User: Here are a target, a BTB domain-containing protein from Caenorhabditis remanei, and a 74-residue minibinder.

Target: MGAPNQYDKPTDTTDVILIVGSRKFYLSRQWFTDRVPVLVLMHQDPRMEIWIGCERAGPELFLGFLHCLDRLDVINEDNAIGILRWAERFECKIVLDQIEQFFLNSSQKNATEKLKIAMEYKFLELQRQILNNIKSAEEFWETLPVSLTEQQKIEIARMVHEHSERESGGS

Starting binder: MEKELDRLLKKALKEKDSTKRNEIMKKIYRLVEENVDVDDPEAVEKARKIFEKHGNPFLKKFYEAIIREKEEER

How does this design sit?

Advisor: Its second and fourth helices face the target. From the second, Ser18 and Asn22 hydrogen-bond to the backbone of a target strand, while Lys26 and Tyr29 rest against that strand's Trp51. From the fourth, Phe62 also meets Trp51, Phe58 lies against target Ile50 and Ile52, and Ala65 touches target Arg89. Salt bridges join binder Glu33 and Glu73 to target Arg56, and binder Glu72 to target Arg85.

The complexes are computer models, so every structure and outcome here is predicted, not measured. Each step swaps binder residues in the best design so far, called the reference.

User: Does the Ala65Leu variant gain or lose affinity?

Advisor: It loses a great deal of predicted affinity, and no reliable binding arrangement emerges. Alanine puts just a methyl group against target Arg89, so leucine may need more room than this spot offers.

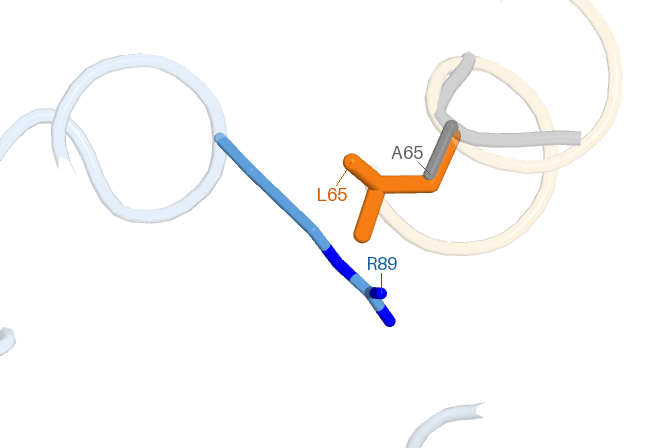
Ala65Leu overlaid on the earlier pose near target Arg89, with the old side chain gray, the new one orange and target residues blue. Each close-up shows one of several predicted models, with close polar atoms joined by dashes; the text counts only contacts that most of the models share.

User: Suppose someone swaps in Phe62Trp. Is that an upgrade?

Advisor: No, a large predicted downgrade, with the binder's placement left uncertain. Phenylalanine lies against target Trp51. Tryptophan is aromatic too, but its larger double ring probably fits that space poorly.

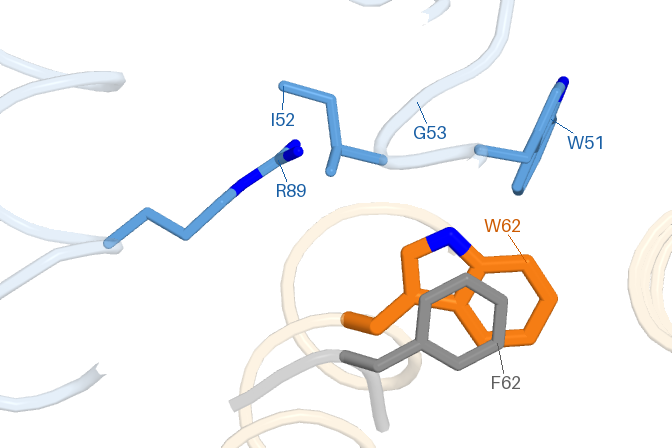
Phe62Trp with target Trp51, Ile52, Gly53 and Arg89.

User: If Asn22His and Ala65Trp are the only differences from the reference, does binding stay the same?

Advisor: No, it is predicted to decrease sharply, and the model settles on no clear pose. Asn22 hydrogen-bonds to the backbone of target Glu49 and Trp51, which a histidine ring may not reproduce. Tryptophan also brings bulk beside target Arg89. Either swap could be responsible.

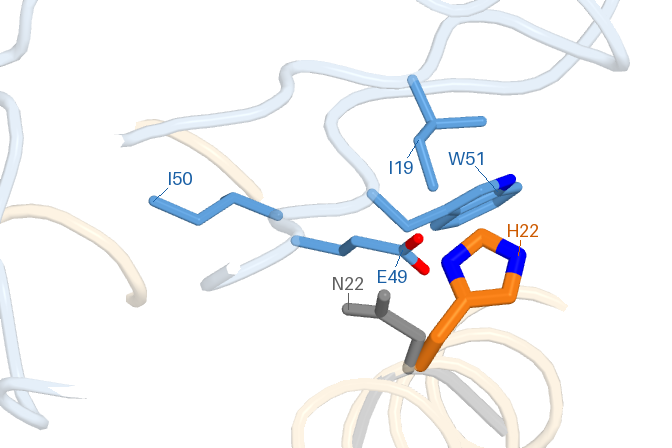
Asn22His overlaid on the earlier pose near target Ile19, Glu49, Ile50 and Trp51.

User: Describe the change in predicted affinity from Lys16Arg with Ala65Asp.

Advisor: It falls steeply, leaving no trustworthy pose. Lys16 only grazes target His43, and arginine keeps its charge. Aspartate might seem a natural partner for target Arg89, but charge may cost more than it returns where alanine fits closely. This step cannot separate the swaps.

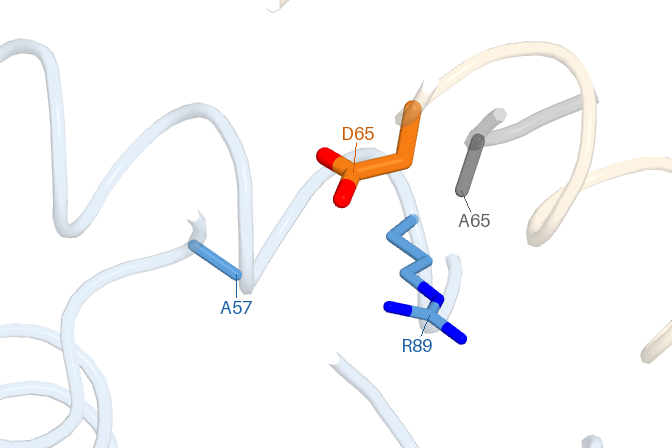
Ala65Asp with target Ala57 and Arg89.

User: Tell me whether Asn22Ser gains or loses affinity.

Advisor: It loses heavily in the prediction, and the docking becomes uncertain. Asparagine's amide can both donate and accept hydrogen bonds, which suits the backbone at target Glu49 and Trp51. Serine is polar but shorter, and probably cannot span the same partners.

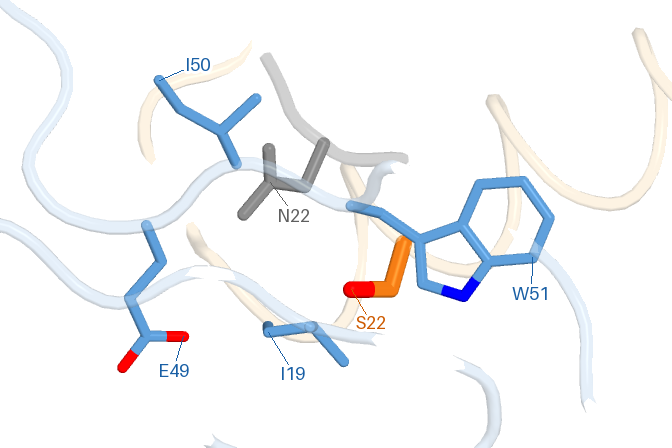
Asn22Ser with target Ile19, Glu49, Ile50 and Trp51.

User: Would Phe62Gln be an upgrade for binding?

Advisor: No, a predicted downgrade. The contact with target Trp51 gives way to a hydrogen bond with the backbone of target Ile52, and binder Phe58 picks up target Phe90. These gains apparently do not repay the loss of ring-against-ring packing.

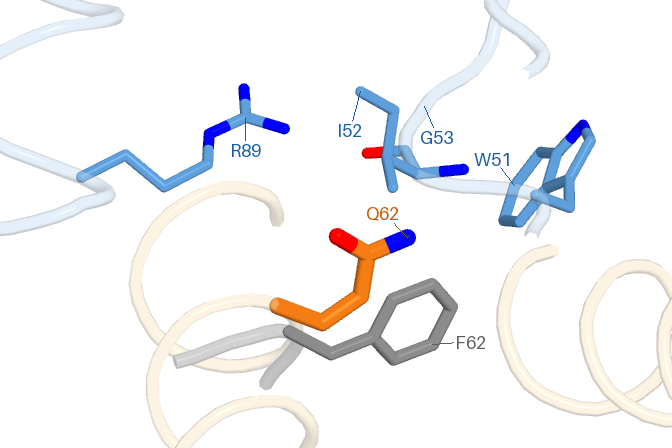
Phe62Gln with target Trp51, Ile52, Gly53 and Arg89.

User: With Glu72Asp as the only difference, does binding remain the same?

Advisor: No, it is predicted to increase, and this variant becomes the reference. Both acids form a salt bridge with target Arg85, and binder Phe58 now also touches target Met42. The shorter aspartate may hold the bridge with less flexibility to give up, though the contacts alone do not establish why it helps.

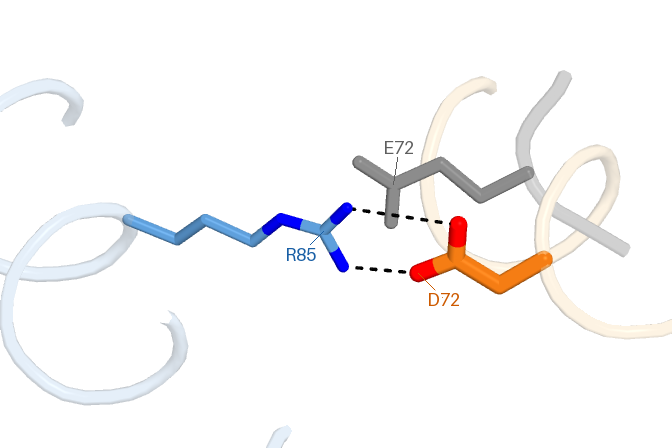
Glu72Asp with target Arg85.

User: How does predicted affinity change with Lys11Glu and Thr19Arg?

Advisor: It rises, and both swaps join Asp72 in the reference. Position 11 has no lasting target contact before or after, and Thr19 has none either. Arg19, however, lies against target Glu49 and forms a salt bridge with it, despite the like charge of target Arg47 nearby. That bridge is a plausible contributor, but the swaps arrive together, so neither can take sole credit.

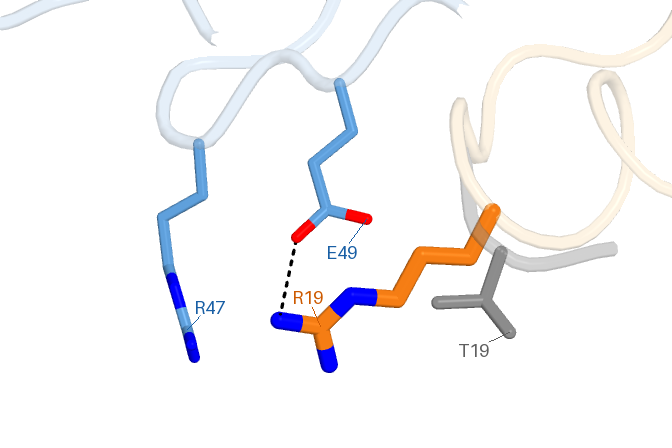
Thr19Arg with target Arg47 and Glu49.

User: Does Glu33Trp gain or lose affinity?

Advisor: It loses much of its predicted affinity, with no dependable pose. Glutamate forms a salt bridge with target Arg56. Tryptophan can stack on arginine in principle, but here the lost charge, the added bulk or both seem to outweigh that possibility.

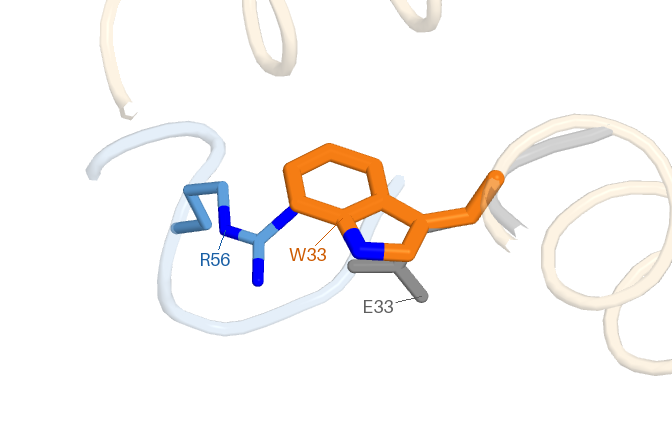
Glu33Trp overlaid on the earlier pose near target Arg56.

User: Suppose Lys26Tyr and Glu33Phe go in together. Is that an upgrade?

Advisor: No, a major downgrade in the model, which cannot place the binder with confidence. Lysine's flexible chain rests on target Trp51, where a rigid tyrosine may fit less easily. Phenylalanine removes the acid facing target Arg56, as tryptophan does. Each swap's share is unknown.

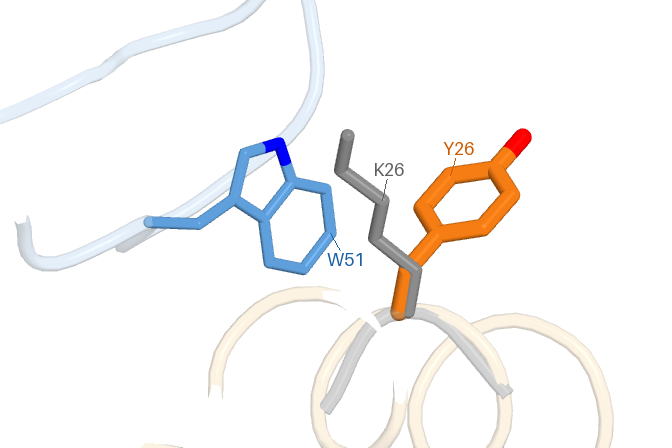
Lys26Tyr overlaid on the earlier pose near target Trp51.

User: If only Tyr29Asp differs from the reference, is binding unchanged?

Advisor: No, predicted binding decreases greatly and the pose becomes unreliable. Tyrosine's broad ring covers target Trp51 and Cys54. Aspartate likely leaves a gap while bringing charge to a largely nonpolar patch.

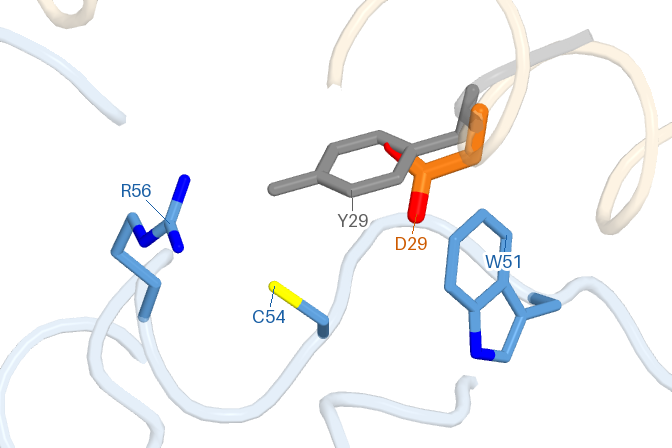
Tyr29Asp overlaid on the earlier pose near target Trp51, Cys54 and Arg56.

User: Describe what Arg19Met does to predicted affinity.

Advisor: It falls. Methionine only brushes target Glu49, the salt bridge disappears, and binder Glu69 loses touch with target Arg56. The like-charge encounter with target Arg47 goes too, but that evidently does not compensate. This suggests that arginine's charge matters, beyond simply having a long side chain.

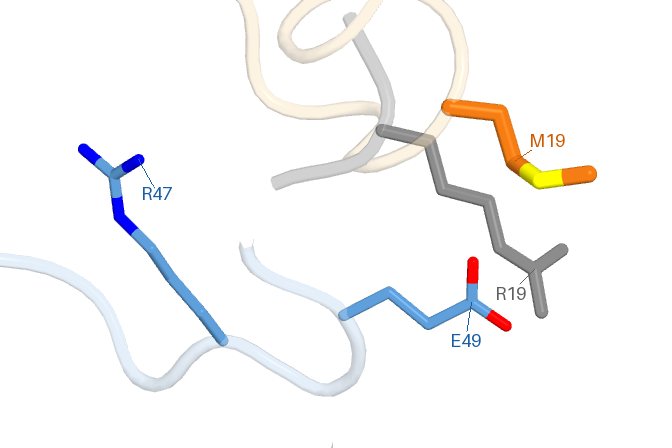
Arg19Met with target Arg47 and Glu49.

User: Is affinity gained or lost with Tyr29Asp plus Ile66Val?

Advisor: A lot is lost in the prediction, and no convincing complex forms. Ile66 has no consistent target contact. Removing the ring from target Trp51 and Cys54 is already enough for such a drop, and valine offers no rescue.

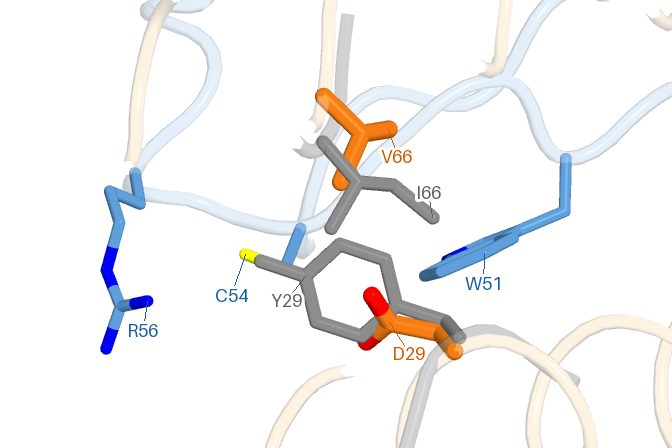
The Tyr29Asp and Ile66Val variant overlaid on the earlier pose near target Trp51, Cys54 and Arg56.

User: Would Glu33Trp with Lys46Arg be an upgrade?

Advisor: No, a severe predicted downgrade, again without a firm pose. Lys46, on the binder's third helix, does not steadily engage the target. The result resembles Glu33Trp alone, so replacing the partner of target Arg56 probably accounts for it.

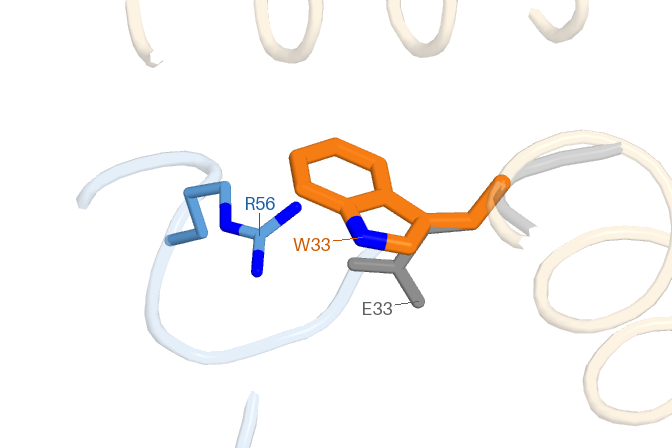
Glu33Trp overlaid on the earlier pose near target Arg56.

User: Does binding stay the same with just Ser18Ala?

Advisor: No, it is expected to decrease substantially. In the reference, serine hydrogen-bonds to target Asp45 and the backbone of Glu49, and nestles against Met48. Alanine lacks the hydroxyl and simply touches target Arg47. Binder Arg21 gains a salt bridge with Asp45 and binder Met25 meets Trp51, but binder Phe58 loses target Leu39 and binder Lys61 loses its bridge to Glu88. The little hydroxyl seems to help position the whole binder.

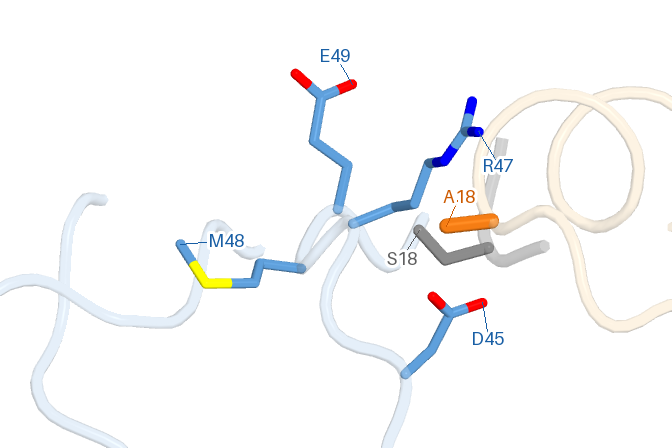
Ser18Ala with target Asp45, Arg47, Met48 and Glu49.

User: What happens to predicted affinity with Phe62Glu?

Advisor: It drops markedly, and the binder shifts. Glutamate gives up target Trp51 for a salt bridge with target Arg89 and a hydrogen bond to the backbone of Cys54. Binder Arg21 and Met25 move against Trp51, while binder Ser18 loses its hold on Glu49. As with glutamine, new polar contacts appear to be a poor trade for the phenyl ring.

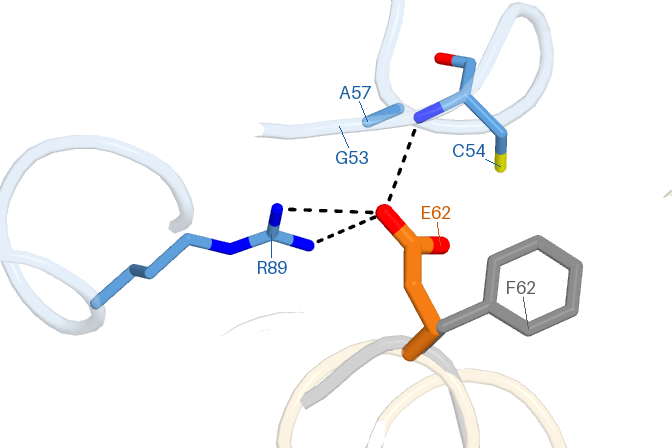
Phe62Glu with target Gly53, Cys54, Ala57 and Arg89, the old binder overlaid on the new pose.

User: Does the variant with Tyr29Phe and Pro57Trp gain or lose affinity?

Advisor: It loses a large amount of predicted affinity, and its placement is unresolved. Phenylalanine keeps a ring for target Trp51 and Cys54 but drops the hydroxyl. Proline only skims target Val38, and tryptophan could crowd that spot or alter the binder's fourth helix. Neither swap is tested alone, so the cause stays open.

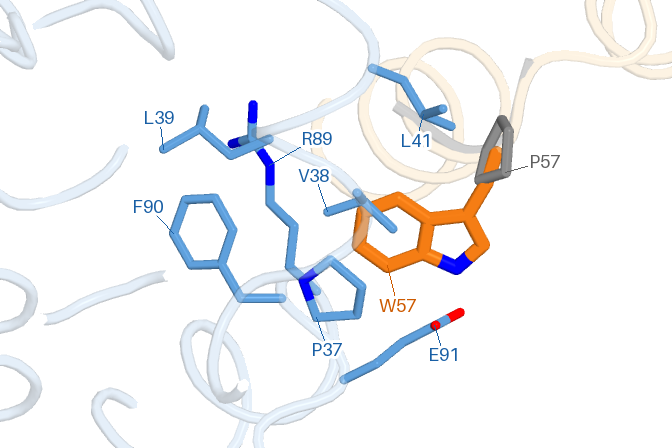
Pro57Trp overlaid on the earlier pose near target Val38, Leu39, Leu41 and Phe90.

User: Suppose someone combines Tyr29Asp and Pro57Arg. Is that an upgrade?

Advisor: No, a steep predicted downgrade with no credible pose. Tyr29Asp does as much alone, presumably by uncovering target Trp51 and Cys54, so this says little about arginine near target Val38.

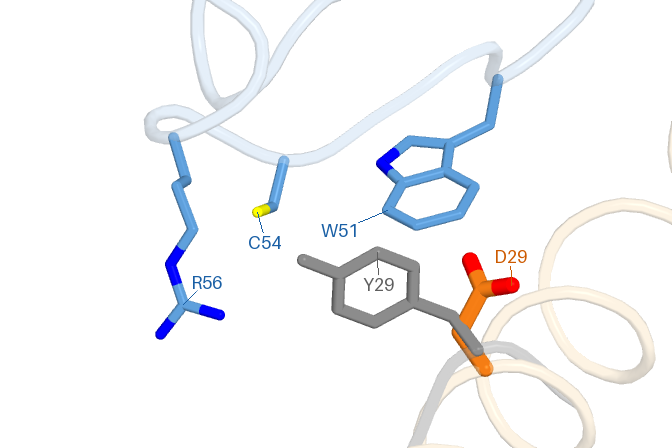
Tyr29Asp overlaid on the earlier pose near target Trp51, Cys54 and Arg56.

User: Which design is best overall?

Advisor: The one carrying Lys11Glu, Thr19Arg and Glu72Asp. It has a confidently modeled interface and is predicted to bind far better than the start.

Final binder: MEKELDRLLKEALKEKDSRKRNEIMKKIYRLVEENVDVDDPEAVEKARKIFEKHGNPFLKKFYEAIIREKEDER

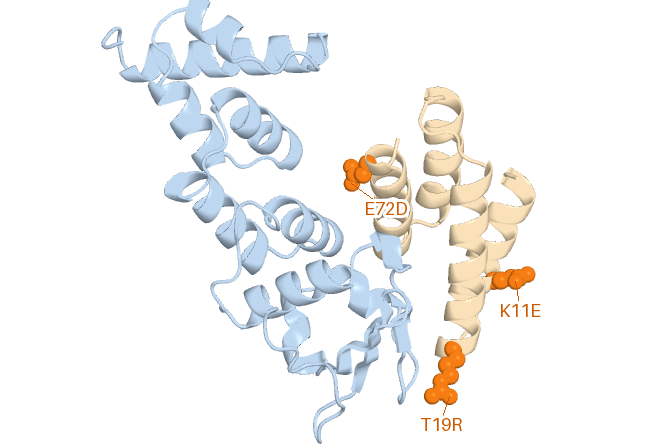
The final complex, with the target pale blue, the binder pale orange and the side chains that differ from the start as orange spheres.

User: What does this target want from a binder?

Advisor: The predictions favor a close fit around target Trp51, with aromatic rings at binder position 29 and at 62, where phenylalanine beats every replacement tried. Binder Lys26 and Phe58 add packing along the same strand, though neither is tested alone. They also favor specific hydrogen bonds to that strand's backbone, from a serine hydroxyl at 18 and an asparagine amide at 22, and a small residue at 65 against target Arg89.

Around this core, the models prefer complementary charges: arginine at 19 for target Glu49, glutamate at 33 for target Arg56, and aspartate over glutamate at 72 for target Arg85. They argue against extra bulk at 33, 62 or 65, against trimming the polar side chains at 18 and 22, and against trading the rings at 29 and 62 for polar or charged groups, even when a new hydrogen bond or salt bridge results.